Side-chain edits in a minibinder against a papain-family protein

The binder covers a surface made of two helical stretches and their neighboring strands and loops, where arginines and glutamates lie alongside a few hydrophobic side chains. It belongs to a peptidase C1A papain C-terminal domain-containing protein from Betaproteobacteria.

Target sequence: MIEVEVNHSERLGPPRNQGRRPTCLVFTTSDLNAFANATAHLSVEFLCHHAAKAEESWEPGDGFTVDQVFMAVASPGQPEEHIYPYRPDSQDAPLQAPPIGLMPLYRSPSNKRALALSEVTALVRQGRAVGVVMAVTKSLFYPRDGIVEFDPYVIPDQFHAMVAVGVGTHRTTNETHIYLRNSWGAEWGNQGHAWVPERHLRLHMQEGFAV

Starting binder, 94 residues: GRYRILRAEALELPQYPDEVEVIVEVENLDDDDPKSVALDLIVFAFKDGEEKVIAVLIRYVRLDDKRGRLERGLYLGDLADAESFSVRVKAHPR

Folding the sequences together gives this model.
Amino acid sequence: MIEVEVNHSERLGPPRNQGRRPTCLVFTTSDLNAFANATAHLSVEFLCHHAAKAEESWEPGDGFTVDQVFMAVASPGQPEEHIYPYRPDSQDAPLQAPPIGLMPLYRSPSNKRALALSEVTALVRQGRAVGVVMAVTKSLFYPRDGIVEFDPYVIPDQFHAMVAVGVGTHRTTNETHIYLRNSWGAEWGNQGHAWVPERHLRLHMQEGFAV
Amino acid sequence: GRYRILRAEALELPQYPDEVEVIVEVENLDDDDPKSVALDLIVFAFKDGEEKVIAVLIRYVRLDDKRGRLERGLYLGDLADAESFSVRVKAHPR
């Protein structure tokens, strides 16, 4: 049982599902932008298009870097999701150009990356949603009772991005836990969210990032 | 930029004896103002009279006002009973 200190998840729409595309970073950054602008869900497909354009060598099936997505979310930003909906089944298809002149576009022109875990935790306590990139463990796939169990062993060369939206303390162990919002659908964890021990993130988080 | 390593430690965690926390602090000595620096790290355990490599890491660290800080946990496994731990670090321009 987690004693909740802060939980910002209600300020975001329902958790989404990236499907089979390598778009976790785009979903994460989209949620950061929506949080910052206090909006409904924003178009991940639009953000994918512009993030891909930020890198001339990008090809269908490629993932994205933090810098690509940051450039796109700063300019031109994103319209609302319903205007240009996400296509979960187009894993290796070329991206299609969105219609010109979509409005309104929501932007986050300021950003910071390479945040340490202590900085992520501090920002979440201050009322921010914060992105995290972490190495993937088997325990990440199978949260138990809304908690990702500590797992020191990574699956090689697999990384995943999620949104840190809360801080709490395990009542029995007194361990700090971070509430992470995923993009693997509502059936993952508790309605798309899970508590992750700070101990787990200390081993596996690669960086935090914020808009 | 030329860089100085202000701190490079592997700290034991009393509540988690099979982990260490690696902390590196770095300072840019030159007048330039790059946003980040690359750190090459080798983390060692000293056990049974020998140094054993625990981890080899490359990390990009954000610089604020010429200074940067890396924090990272490492799982020790079999090396939890090692006598001591150390970090060797080299900073490179990006």

All structures and outcomes here are computed predictions, and real binding may differ. Each mutant is built from and compared with the parent, the best design up to that point. Every edit is in the binder, and every residue numbered above 100 is the target's.

1. What does p.Tyr16Glu do to a loop position where tyrosine hydrogen-bonds to target Glu175 and rests against Arg199? The mutant is far inferior by the score and has no reliable placement on the target. Glutamate probably gives up the ring's packing while bringing a negative charge near Glu175.

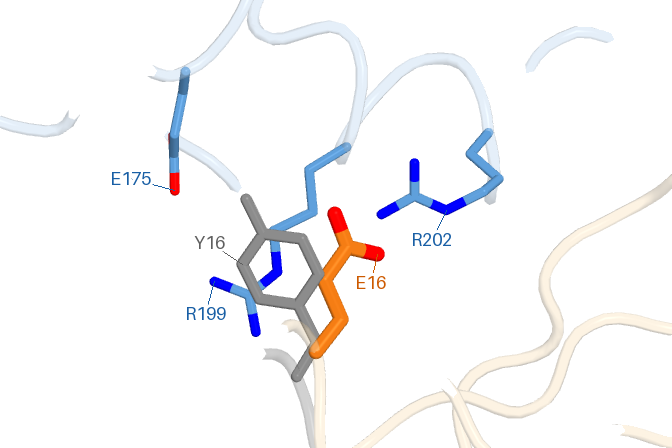
The p.Tyr16Glu edit is overlaid on the parent's pose, with the old side chain gray, the new one orange, and target Glu175, Arg199 and Arg202 blue. Throughout, dashed lines are the polar contacts of just the one model drawn; only those that persist from model to model count as bonds in the text.

2. How does p.Tyr16Asp fare, with a shorter acid replacing the same tyrosine beside Glu175 and Arg199? It too is far inferior by the score, and its docking is uncertain. The likely cause is again the missing ring, the added charge, or both.

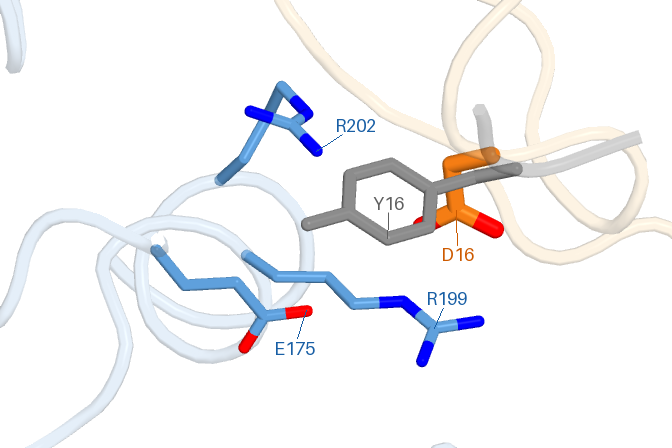
The p.Tyr16Asp edit is overlaid on the parent's pose near target Glu175, Arg199 and Arg202.

3. Binder loop residue Leu13 lies against target Arg202, so what follows from p.Leu13Phe? The score is essentially unchanged, and the parent stays. Phenylalanine meets the same arginine, while binder Glu19 loses touch with Leu203. Either hydrophobic side chain seems able to cover Arg202.

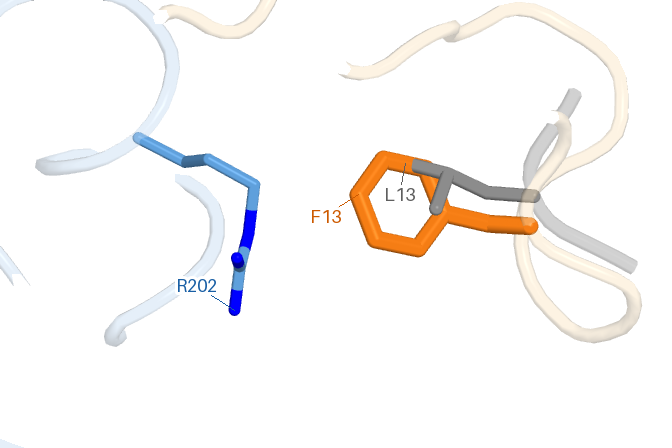
The p.Leu13Phe edit is shown beside target Arg202.

4. What happens with p.Glu71Gln, in strand 5, where glutamate hydrogen-bonds to target Ser118? Mutant and parent are about level by the score. Glutamine makes no lasting target contact, and binder Arg62 gains packing against Ala114. The bond to Ser118 appears dispensable in this parent.

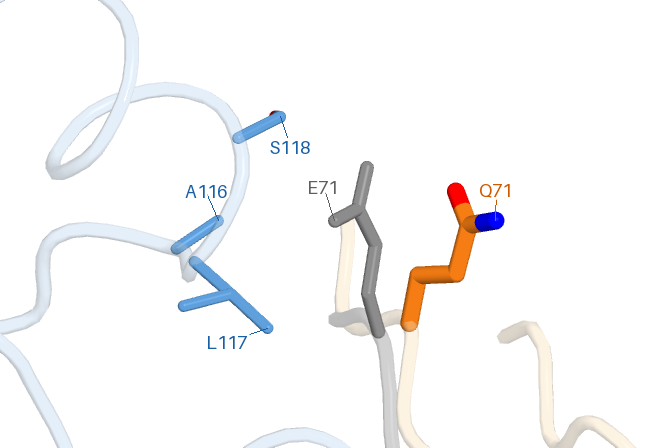
The p.Glu71Gln edit appears with target Ala116, Leu117 and Ser118.

5. Ser36, in binder strand 3, has no consistent target partner, so what does p.Ser36Glu change? By the score, next to nothing. Glutamate packs against target Arg113 and forms a salt bridge with it, but binder Arg94 also nears that arginine, and Tyr75 leaves Leu203. These effects may cancel.

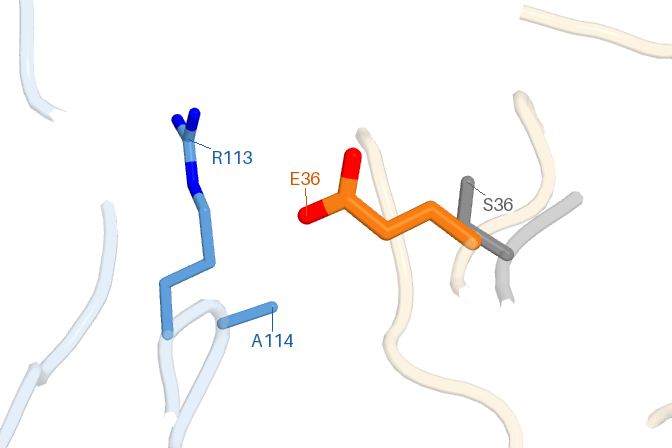
The p.Ser36Glu edit is drawn with target Arg113 and Ala114.

6. What comes of p.Glu21Gln, which neutralizes a strand 2 residue lying against target Arg202? The mutant scores much like the parent. Glutamine only grazes Arg202, and binder Glu19 stops packing against Arg199, suggesting that neither contact is decisive.

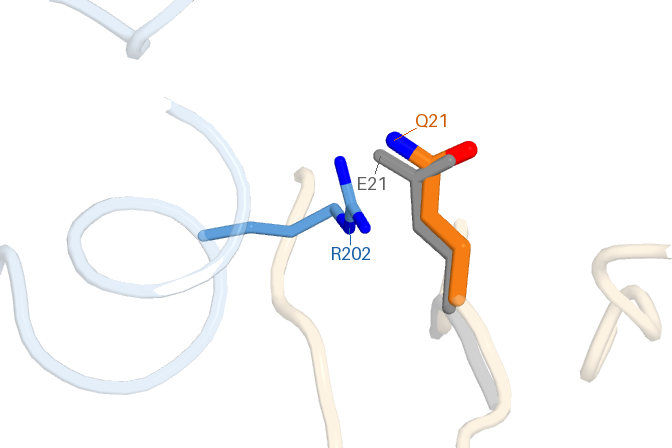
The p.Glu21Gln edit is seen next to target Arg202.

7. How does p.Leu74Glu play out, given that this strand 5 leucine only brushes target Leu203? The score holds about steady. Glutamate is equally marginal to the interface, although binder Glu19 and Tyr75 lose Leu203 and Glu71 loses its bond to Ser118. The position apparently tolerates a charge.

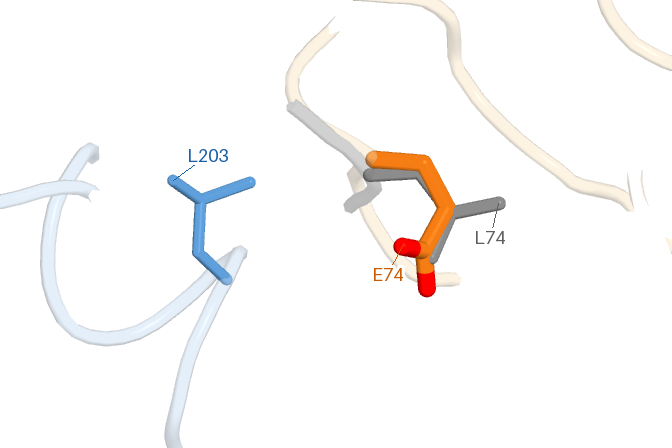
The p.Leu74Glu edit is shown with target Leu203.

8. What is the effect of p.Tyr16Phe, which removes the hydroxyl from the tyrosine contacting target Glu175 and Arg199? The two designs are comparable by the score. Phenylalanine lacks the hydrogen bond but packs against both residues. Set beside the acidic mutants, this suggests that the ring matters more than its hydroxyl.

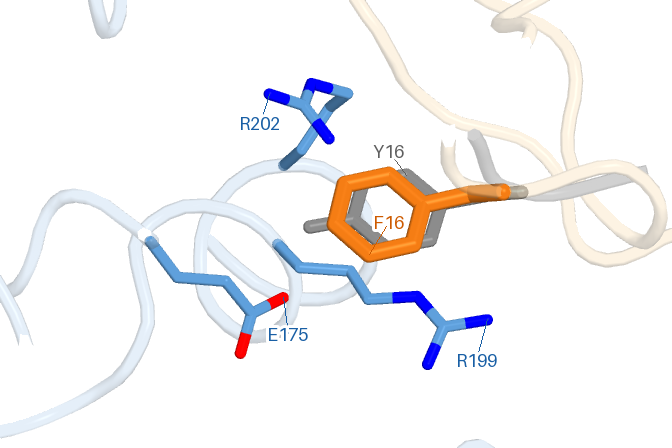
The p.Tyr16Phe edit sits among target Glu175, Arg199 and Arg202.

9. Binder Tyr60, in strand 4, scarcely reaches target Ala114, so what does p.Tyr60Arg bring? It is neither superior nor inferior by the score. The new arginine lies near the like charge of target Arg113, and the Glu71 bond to Ser118 and Tyr75 contact with Leu203 lapse. Solvent may soften the repulsion.

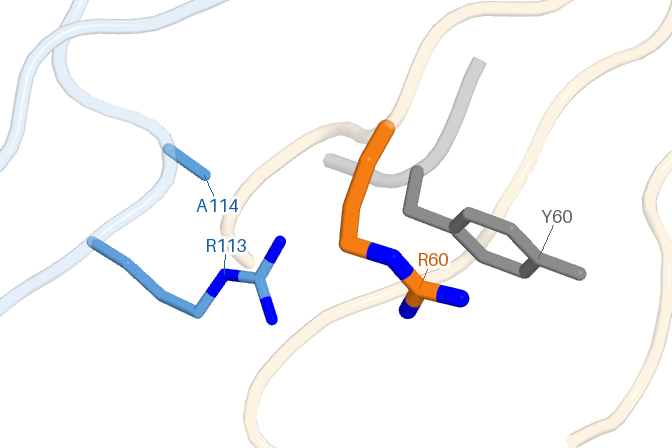
The p.Tyr60Arg edit appears beside target Arg113 and Ala114.

10. What does p.Arg59Lys do where a strand 4 arginine hydrogen-bonds to target Gln206? It roughly ties by the score, leaving the starting design as parent. The shorter lysine keeps the charge but hardly reaches Gln206, so that bond probably contributes little.

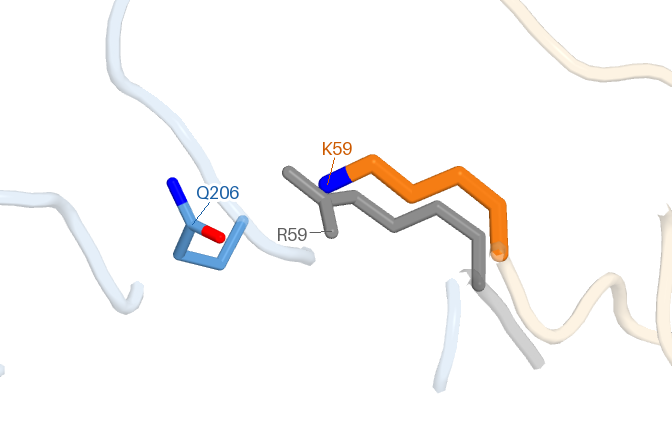
The p.Arg59Lys edit is drawn with target Gln206.

11. Binder Arg72, in strand 5, also hydrogen-bonds to Gln206, so how does p.Arg72Trp compare? It is inferior by the score, and no dependable complex is predicted. A bulky, rigid ring may fit poorly where a flexible polar side chain sits in the parent.

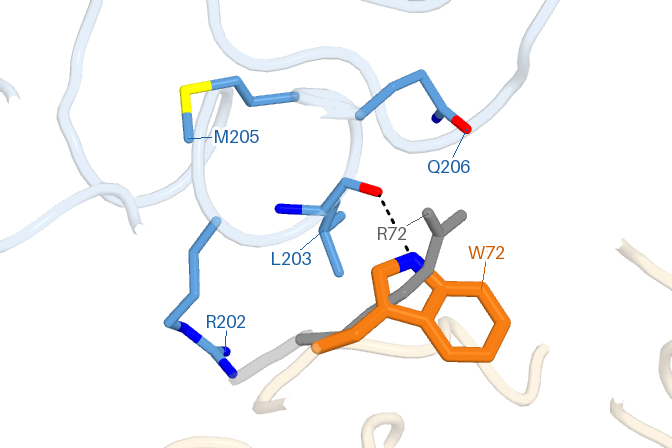
The p.Arg72Trp edit is overlaid on the parent's pose with target Arg202, Leu203, Met205 and Gln206.

12. What results from p.Glu71Asn, which puts a short amide in place of the glutamate bonded to target Ser118? By the score the mutant is far inferior, and its position on the target is unresolved. Glutamine loses the same charge and bond without penalty, so asparagine's shorter reach or weaker preference for strands is the likelier cause.

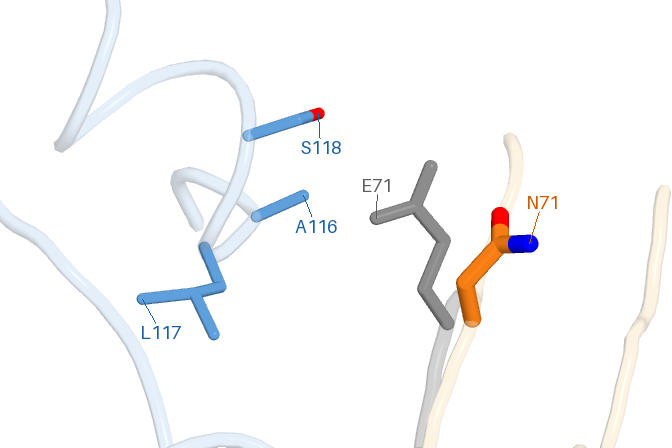
The p.Glu71Asn edit is overlaid on the parent's pose near target Ala116, Leu117 and Ser118.

13. In strand 4, binder Arg62 forms a salt bridge with target Glu119, hydrogen-bonds to the backbone of Arg113 and Ala114, and sits near Lys112. Where does p.Arg62Ser rank? It is superior by the score and becomes the parent. Serine nestles against Ala114, and their backbones hydrogen-bond. Elsewhere, binder Glu21 takes over the salt bridge to Arg202 from Glu19. A small neutral residue probably relieves repulsion from Lys112 and lets the strands pair, outweighing the lost bridge to Glu119.

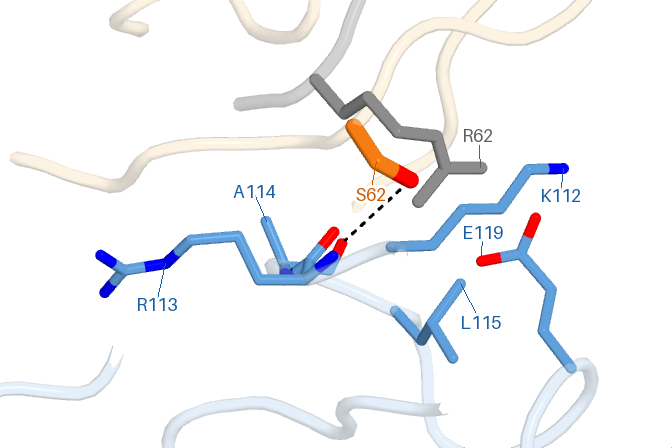
The p.Arg62Ser edit is shown with target Lys112, Arg113, Ala114, Leu115 and Glu119.

14. What about p.Val61Ala, at the neighboring strand 4 position, where valine only skims target Ala114? This mutant is far superior by the score, and the edit is carried forward. Alanine itself still hardly meets Ala114, but binder Ser62 now packs against Leu115, and Lys35 hydrogen-bonds to Asn111. The benefit seems indirect, perhaps because less bulk lets the binder's sheet settle against the target.

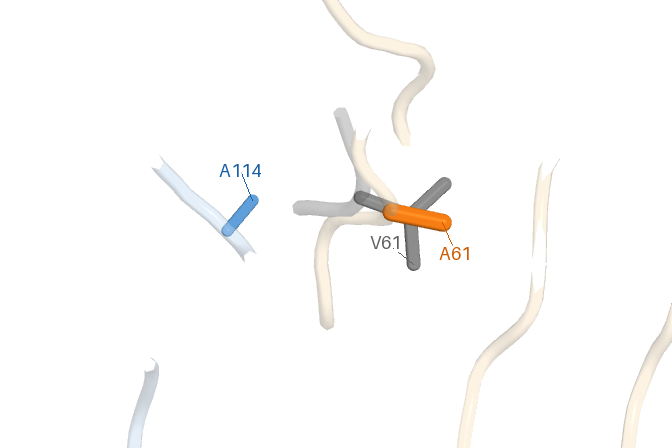
The p.Val61Ala edit is seen beside target Ala114.

15. How does this parent respond to p.Leu74Ala, which trims the leucine in glancing contact with target Leu203? The result is far inferior by the score. Alanine touches Leu203 just as lightly. Binder Leu13 and Glu21 stop packing against Arg202 and Lys35 loses Asn111, although Glu19 and Arg59 gain contacts. Since glutamate is tolerated here in the starting design, the position may need a sizable side chain to support the binder's shape.

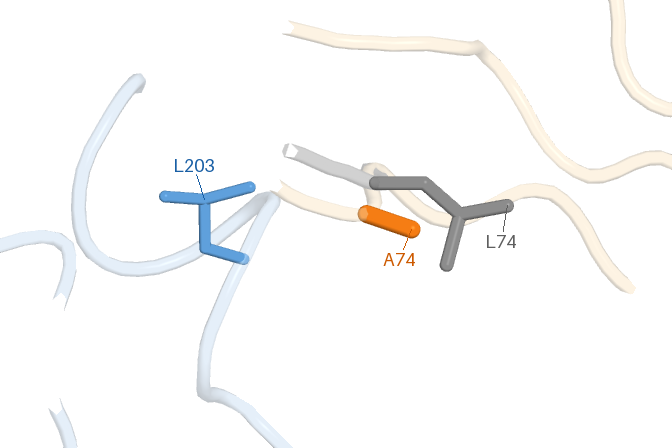
The p.Leu74Ala edit appears with target Leu203.

16. In the current parent, Arg72 hydrogen-bonds to the backbone of target Leu203, so what does p.Arg72Gln yield? The mutant is superior by the score and takes over as parent. Glutamine keeps that bond, and binder Tyr75 gains packing against Tyr153. A neutral hydrogen-bond donor plausibly suits the neighborhood of target Arg202 better than another positive charge.

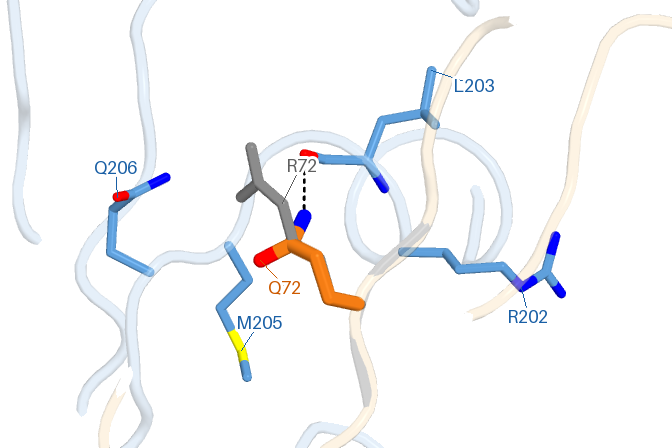
The p.Arg72Gln edit is drawn with target Arg202, Leu203, Met205 and Gln206.

17. What happens when p.Gln72Tyr replaces the glutamine bonded to the target's Leu203 backbone? The score marks it as inferior, so glutamine stays. Tyrosine loses the bond and merely grazes Arg202, while binder Ser62 loses its packing against Ala114. Together with the tryptophan mutant, this suggests that aromatic rings are ill suited here.

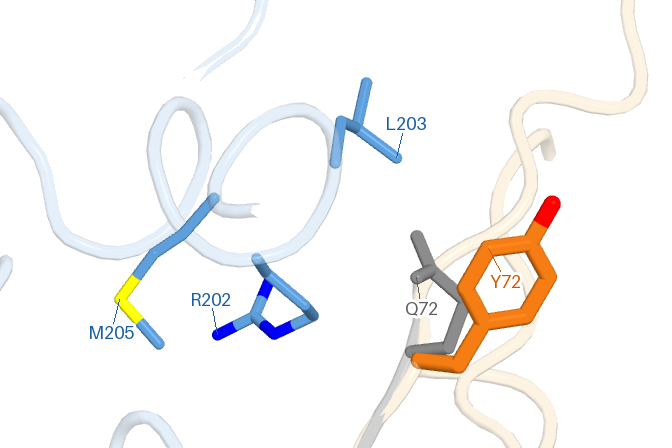
The p.Gln72Tyr edit is shown near target Arg202, Leu203 and Met205.

The best design overall carries p.Val61Ala + p.Arg62Ser + p.Arg72Gln. It is far superior to the start by the score, and its interface is predicted with confidence.

Final sequence: GRYRILRAEALELPQYPDEVEVIVEVENLDDDDPKSVALDLIVFAFKDGEEKVIAVLIRYASLDDKRGRLEQGLYLGDLADAESFSVRVKAHPR

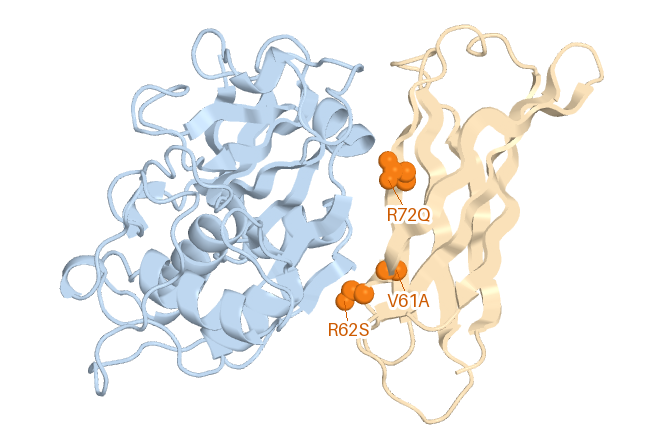
The whole final complex shows the target in pale blue and the binder in pale orange, with orange spheres marking side chains that differ from the start.

Against the target strand running from Arg113 to Leu115, the predictions favor small binder residues: serine at 62, whose backbone pairs with Ala114, and alanine at 61. Along binder strand 5, they favor glutamine at 72 to bond to the Leu203 backbone. Glutamate at 71 reaches Ala116, Leu117 and Ser118, though glutamine serves equally in the starting design. Binder Gly73 bonds to the Arg202 backbone and Tyr75 covers Pro152, Tyr153 and Leu203, but no edit tests either.

Around target Arg199 and Arg202, the predictions favor an aromatic ring at binder position 16 and accept leucine or phenylalanine at 13, while Glu19 supplies the salt bridges. They disfavor acids at 16, asparagine at 71, large aromatics at 72 and alanine at 74. Positions 61 and 74 deserve particular care, because their size appears to affect the predicted fit strongly even though they scarcely meet the target.